Designing a nanobody against steroid Delta-isomerase

Steroid Delta-isomerase from Comamonas testosteroni presents a mixed surface: a pocket rich in aromatic and aliphatic side chains, with charged groups and exposed backbone in and around it. A binder has to cover the greasy parts while leaving the polar groups with partners, either its own or water. Every structure and binding effect described here is computed rather than measured.

Target sequence: MNTPEHMTAVVQRYVAALNAGDLDGIVALFADDATVEDPVGSEPRSGTAAIREFYANSLKLPLAVELTQEVRAVANEAAFAFTVSFEYQGRKTVVAPIDHFRFNGAGKVVSMRALFGEKNIHAGA

Starting nanobody: EVQLVESGGGLVQPGGSLTLSCAASGFLPLAIIMAWYRQAPGKKRELVAGINNEGRTNYMDSVKGRFTISRDNAKNSVYLQMNSLRAEDTAVYYCAREDLLNSLGLLEEHWGQGTLVTVSS

Predicted complex (target, then binder):
Amino acid sequence: MNTPEHMTAVVQRYVAALNAGDLDGIVALFADDATVEDPVGSEPRSGTAAIREFYANSLKLPLAVELTQEVRAVANEAAFAFTVSFEYQGRKTVVAPIDHFRFNGAGKVVSMRALFGEKNIHAGA
Amino acid sequence: EVQLVESGGGLVQPGGSLTLSCAASGFLPLAIIMAWYRQAPGKKRELVAGINNEGRTNYMDSVKGRFTISRDNAKNSVYLQMNSLRAEDTAVYYCAREDLLNSLGLLEEHWGQGTLVTVSS
Repeated sequence: MNTPEHMTAVVQRYVAALNAGDLDGIVALFADDATVEDPVGSEPRSGTAAIREFYANSLKLPLAVELTQEVRAVANEAAFAFTVSFEYQGRKTVVAPIDHFRFNGAGKVVSMRALFGEKNIHAGA
Repeated sequence: EVQLVESGGGLVQPGGSLTLSCAASGFLPLAIIMAWYRQAPGKKRELVAGINNEGRTNYMDSVKGRFTISRDNAKNSVYLQMNSLRAEDTAVYYCAREDLLNSLGLLEEHWGQGTLVTVSS
């Protein structure tokens, strides 16, 4: 059942798993036939194996992830604004995307789309 | 795959000017940093100038006031205007990009093949 409470909890678990580098915890939130489109406009990754590879690659650097607004959760969908901070070669970068989750009837994420563009990237000099 | 092509190198007299260009092609993710590096024979490659996605620039001390980095996002290009050139500026100049491939910190570096700048009488 996709109550707003359930969907918000899934978003919170997603954020926590990213912060912990918990690949299994991330993948467990997705349906077996789910898609991940990050960024929106790129080729979606489809299915558990592709999604696992996507997140494994993203977790090569430690990430600091923080929700910046309340989660919007209604019907079978959630959208959330958050920041992703990481450091590479001494330079800190912050990405401020908005993600959208769609849920299936079993309460799993069936679609993830990450919206961000150039104005949502803040890199040090 | 991102491909970088430098142009504009050549032979110039001391005090002269050159403009280096670097054009990116292929599938283009968002660049966090675009930069010019140089390597003289027998020397380590060194950062000459960088520009981030918000337009903030940095320069090595010996080129400040003489070199200007700029970018044109519509053309997916970065430029290095080199004025008041000195013999010490002789090097192969390389364009580099640091690209962000997703919202979750997946980075990829790309390098051009280099363009030779020779400053000589």

Residues are numbered sequentially along each chain, not by an antibody convention. Each design mutates the parent sequence, meaning the best nanobody so far.

1. Binder Leu30, in CDR1, lies against target Phe116, Gly117, Glu118 and Ile121. What does Leu30 to Phe do? Prediction: Binding is about the same, and the parent sequence stays. The ring meets the same residues, suggesting that either hydrophobic side chain can cover this patch.

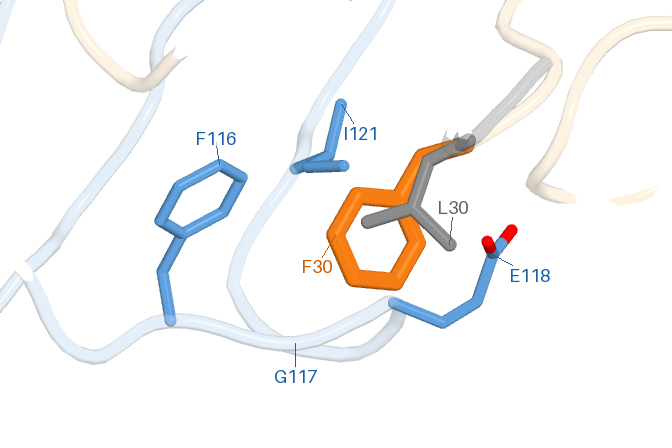
Leu30 to Phe, with the old side chain gray, the new one orange, and target Phe116, Gly117, Glu118 and Ile121 blue. The close-ups each come from a single predicted structure, whose polar contacts are dashed; a bond that most other predictions lack is treated as absent in the text.

2. In CDR3, binder Leu106 touches target Asn57. How does Leu106 to Asn fare? Prediction: No real change in binding is expected, and the mutation is dropped. Asn106 still touches Asn57, so this contact seems not to require a hydrophobic partner.

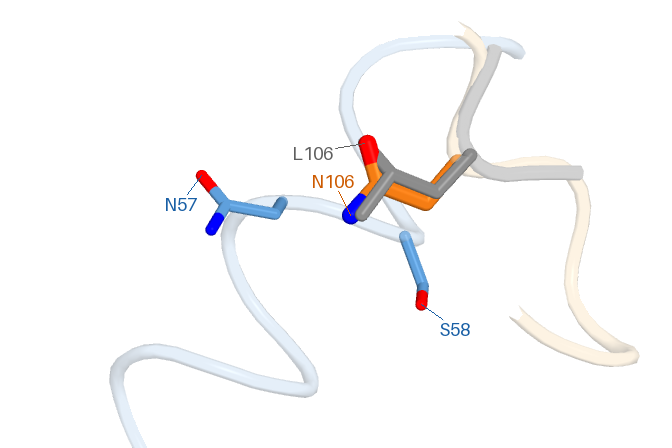
Leu106 to Asn beside target Asn57 and Ser58.

3. Binder Ile33 contacts target Arg91, and binder Leu107 rests against target Phe86 and Tyr88. What follows from Ile33 to Phe with Leu107 to Ile? Prediction: The pair is predicted to boost binding and enters the parent sequence. Both positions keep their partners, and binder Glu109 adds packing against Tyr88. An aromatic ring may suit arginine's flat, charged end, but this design cannot separate the mutations.

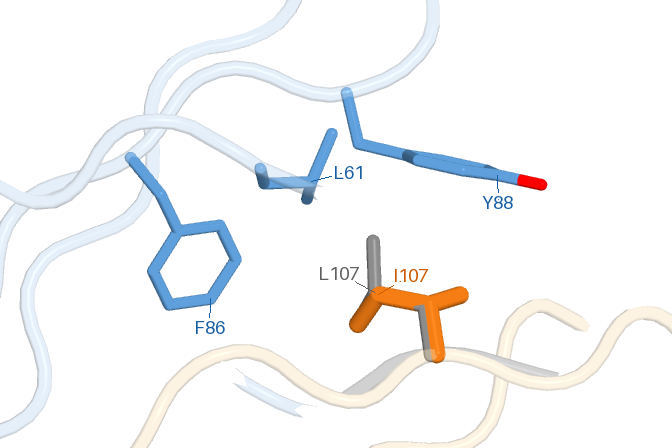
Leu107 to Ile beside target Leu61, Phe86 and Tyr88.

4. Binder Phe33 now lies against target Arg91. What is the effect of Phe33 to Gly? Prediction: It should diminish binding slightly, so Phe33 stays. Glycine makes no lasting target contact, and the loss of packing against Arg91 probably explains the small cost.

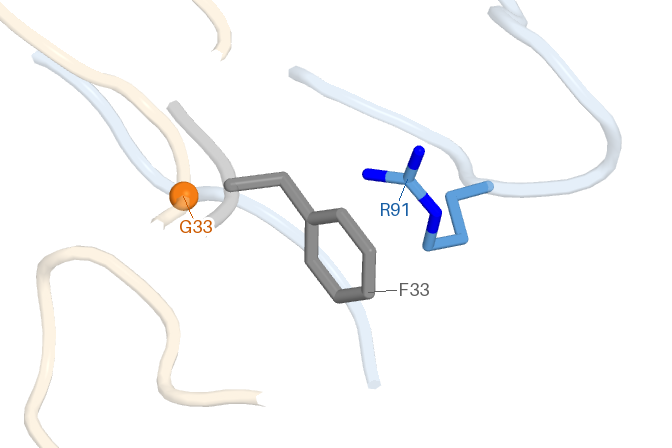
Phe33 to Gly beside target Arg91.

5. Binder Leu30 covers the target's Phe116 patch, Gly105 grazes target Leu61 and Phe86, and Leu106 touches target Asn57. What comes of combining Leu30 to Phe, Gly105 to Ala and Leu106 to Val? Prediction: Together they slightly boost modelled binding, and all are carried forward. Phe30 keeps the same partners, Ala105 meets Phe86, and Val106 also reaches target Ser58, which gains a hydrogen bond from the backbone of binder Leu104. A closer CDR3 fit may help, though no single mutation can be credited.

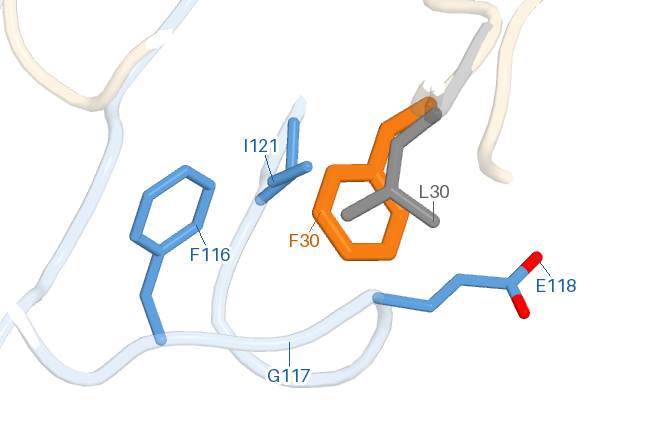
Leu30 to Phe beside target Phe116, Gly117, Glu118 and Ile121.

6. Binder Ala105 sits against target Phe86. Does Ala105 to Gly matter on its own? Prediction: Computed binding holds about level, and the parent sequence keeps alanine. The Phe86 contact fades and binder Leu104 loses its bond to target Ser58, while binder Arg56 gains one to the backbone of target Gly124. The methyl group appears dispensable here.

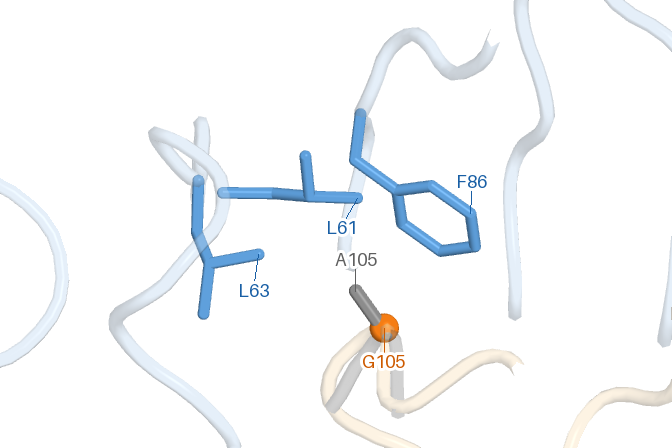
Ala105 to Gly beside target Leu61, Leu63 and Phe86.

7. Binder Ala31 has no lasting target contact, Phe33 meets target Arg91, and Ala105 meets target Phe86. What happens with Ala31 to Pro, Phe33 to Leu and Ala105 to Gly? Prediction: The combination is predicted to diminish binding and is set aside. Pro31 finds no partner, Leu33 and Gly105 only brush the target, and binder Leu100 leaves Phe86. Since Gly105 alone is tolerated, the missing ring or proline's constraint on the backbone may be responsible.

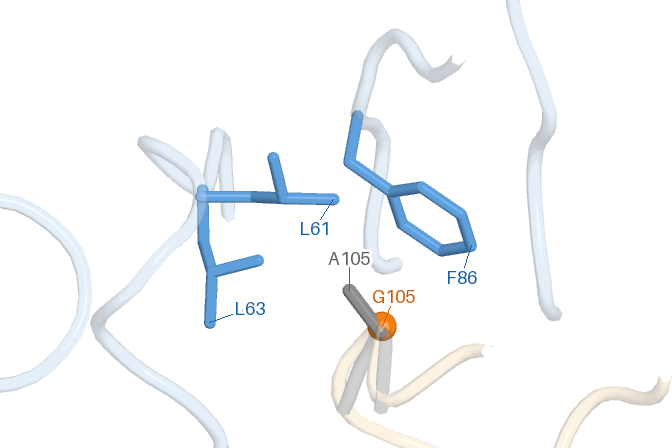
Ala105 to Gly near target Leu61, Leu63 and Phe86.

8. In CDR2, binder Asn52 makes only glancing contact with target Ala123. What does Asn52 to Ser do? Prediction: This mutation is expected to boost binding and joins the parent sequence. Ser52 hydrogen-bonds to the Ala123 backbone and nestles against target Ala123, Gly124 and Ala125. Binder Asn53 also bonds to Ala123, replacing binder Glu54 there, while binder Phe33 and Asn58 reach Ala125. The shorter side chain probably lets the target's tail settle closer.

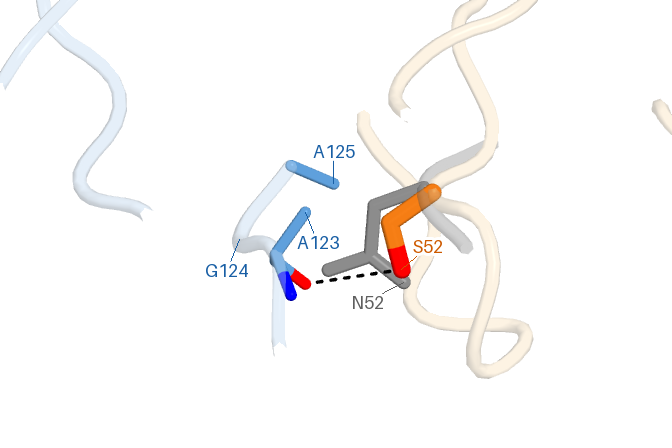
Asn52 to Ser beside target Ala123, Gly124 and Ala125.

9. Binder Asn53 hydrogen-bonds to the backbone of target Ile121 and Ala123, and binder Ile107 contacts target Phe86 and Tyr88. How do Asn53 to Trp and Ile107 to Phe fare? Prediction: They diminish computed binding, and neither is kept. Trp53 bonds to the backbone of target Glu118 and Ile121, giving up Ala123, and Phe107 adds target Leu61. Binder Leu100 loses Phe86, and binder Asn102 its bond to target Ser58, so either bulky ring may be displacing its neighbours.

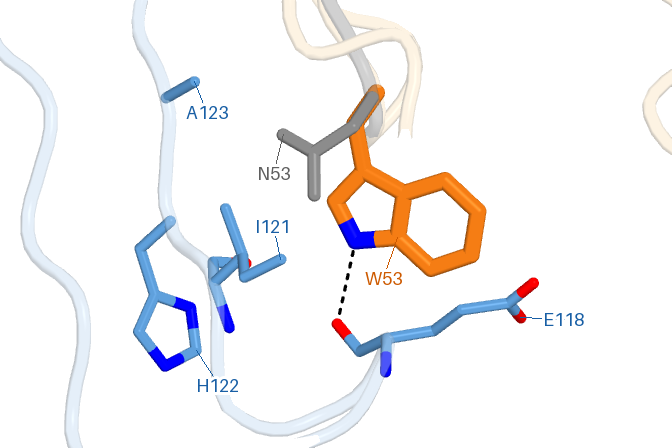
Asn53 to Trp beside target Glu118, Ile121, His122 and Ala123.

10. Binder Val106 touches target Asn57 and Ser58. What does Val106 to Glu bring? Prediction: Binding should be essentially unchanged, and valine stays. Glu106 retains only Asn57, and binder Leu104 loses its bond to Ser58. Tolerance of both glutamate and asparagine suggests a position partly open to water.

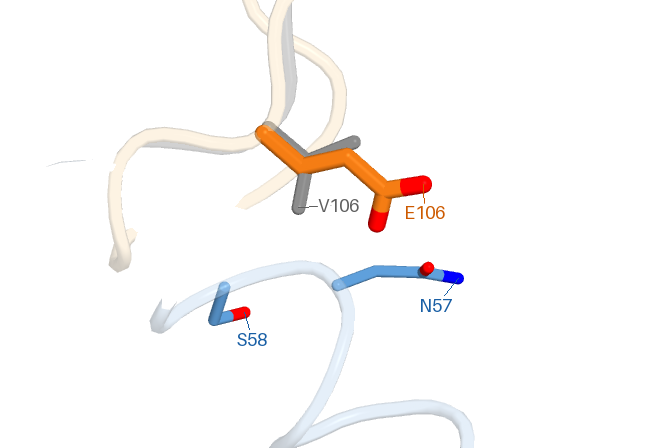
Val106 to Glu beside target Asn57 and Ser58.

11. Binder Ile107 rests against target Phe86 and Tyr88. What happens with Ile107 to Leu? Prediction: Modelled binding hardly moves, so the parent sequence stands. Leucine covers the same rings. The isomers seem interchangeable, which points to Phe33 as the likelier source of the gain in design 3.

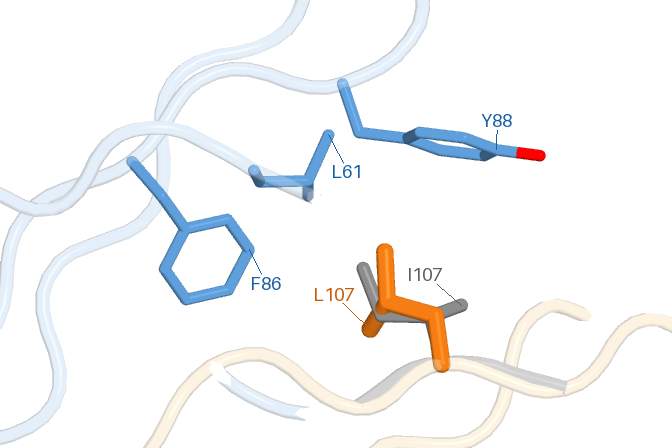
Ile107 to Leu beside target Leu61, Phe86 and Tyr88.

12. Binder Thr57 skims target Ala125, while Ile107 contacts target Phe86 and Tyr88. What about Thr57 to Ser with Ile107 to Leu? Prediction: Binding is expected to remain similar, and neither mutation is adopted. Leu107 keeps both aromatic partners, and Ser57 remains at the fringe, where threonine's methyl group probably contributes little.

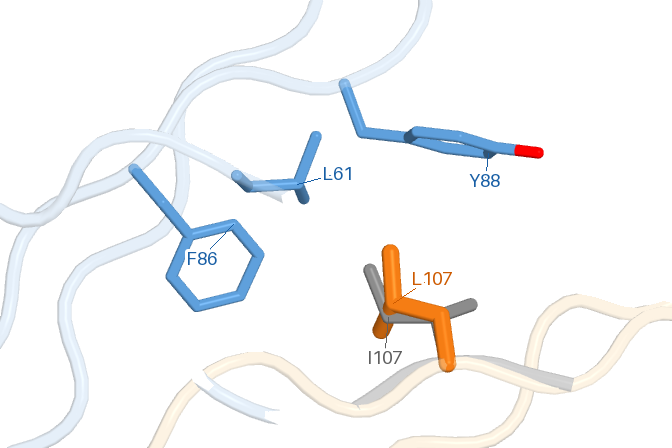
Ile107 to Leu near target Leu61, Phe86 and Tyr88.

13. Binder Asn102 lies against target Asp38 and Phe54 and hydrogen-bonds to target Ser58. How does Asn102 to Leu fare? Prediction: It is predicted to diminish binding slightly, so asparagine stays. Leucine keeps the packing but cannot form the side-chain hydrogen bond, and binder Leu104 loses target Leu18. An amide probably suits this partly polar spot better.

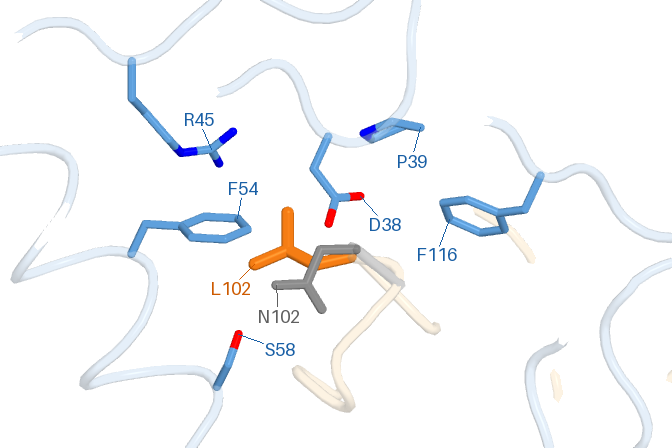
Asn102 to Leu among target residues including Asp38, Phe54 and Ser58.

14. Binder Phe30 covers the target's Phe116 patch, Phe33 touches target Arg91 and Ala125, and Ser52 holds the target's tail. What results from Phe30 to Gly, Phe33 to Ile and Ser52 to Asn? Prediction: These mutations diminish modelled binding and are discarded. Gly30 scarcely reaches the target, Ile33 keeps only Arg91, and Asn52 touches target Ala123 without a hydrogen bond. Lost packing and a looser tail plausibly share the cost, despite new contacts from binder Phe27.

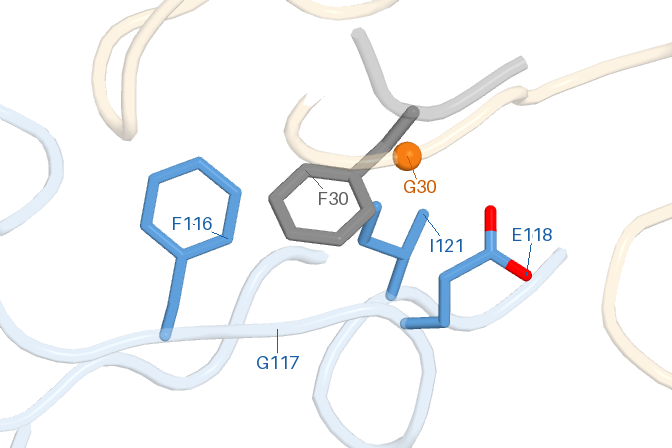
Phe30 to Gly beside target Phe116, Gly117, Glu118 and Ile121.

15. Binder Arg56 lightly brushes target Ala123, Gly124 and Ala125. What does Arg56 to Gly do? Prediction: Computed binding is much the same, and the parent sequence is retained. Gly56 only grazes Ala125. The long, charged side chain apparently adds little to this interface.

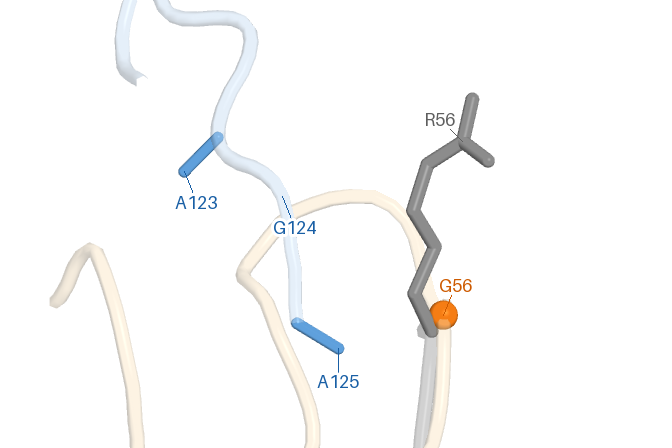
Arg56 to Gly beside target Ala123, Gly124 and Ala125.

16. Binder Ser52 bonds to target Ala123, Ala105 meets target Phe86, and Val106 touches target Asn57 and Ser58. What follows from Ser52 to Asn, Ala105 to Gly and Val106 to Leu? Prediction: The set is expected to diminish binding and is not kept. Asn52 and Gly105 make only faint contacts, and Leu106 loses Ser58. Binder Phe33 and Asn58 release target Ala125, and binder Asn53 its bond to Ala123. Given the earlier tolerance at positions 105 and 106, losing serine is the likeliest cause.

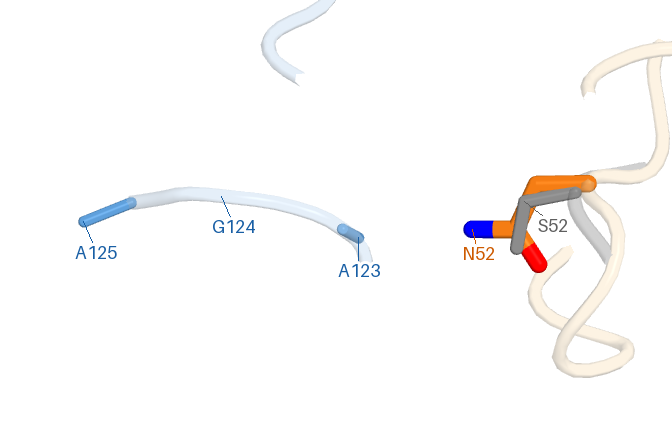
Ser52 to Asn beside target Ala123, Gly124 and Ala125.

Design 8 is the best overall, with a confidently modelled interface and far better predicted binding than the start. It carries Leu30 to Phe, Ile33 to Phe, Asn52 to Ser, Gly105 to Ala, Leu106 to Val and Leu107 to Ile.

Final nanobody: EVQLVESGGGLVQPGGSLTLSCAASGFLPFAIFMAWYRQAPGKKRELVAGISNEGRTNYMDSVKGRFTISRDNAKNSVYLQMNSLRAEDTAVYYCAREDLLNSLAVIEEHWGQGTLVTVSS

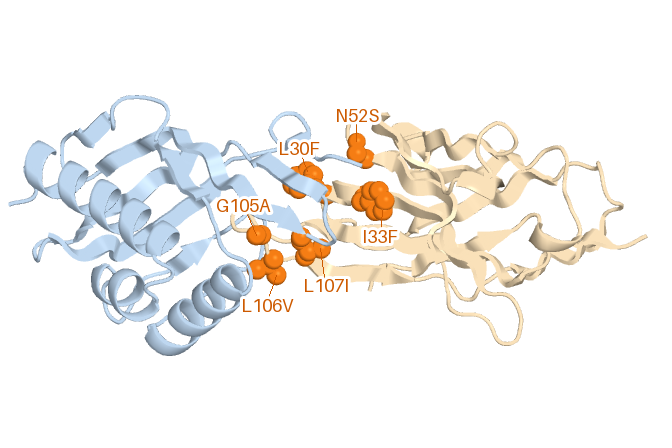
The final complex, with the target pale blue, the binder pale orange, and side chains that differ from the start as orange spheres.

In the pocket, the predictions favor a CDR3 that mixes hydrophobic and polar groups. Binder Leu100, Leu104 and either Ile or Leu at 107 cover greasy surfaces, while Asn102 and Ser103 hydrogen-bond to target Ser58 and Asp38, and binder Glu98 pairs with target Arg91. Positions 98, 100, 103 and 104 are never mutated, so their roles rest on modelled contacts alone.

Around the pocket, the predictions most clearly favor a small, polar serine at binder position 52, gripping the target's tail alongside Asn53. They also lean toward an aromatic ring at 33 and accept Leu or Phe at 30, while 56, 57, 105 and 106 tolerate the substitutions tried. They argue against Asn at 52 and, mildly, Gly at 33 or Leu at 102. Gly30, Pro31, Trp53 and Phe107 also warrant caution in the binder, though each appears only in combination with other mutations.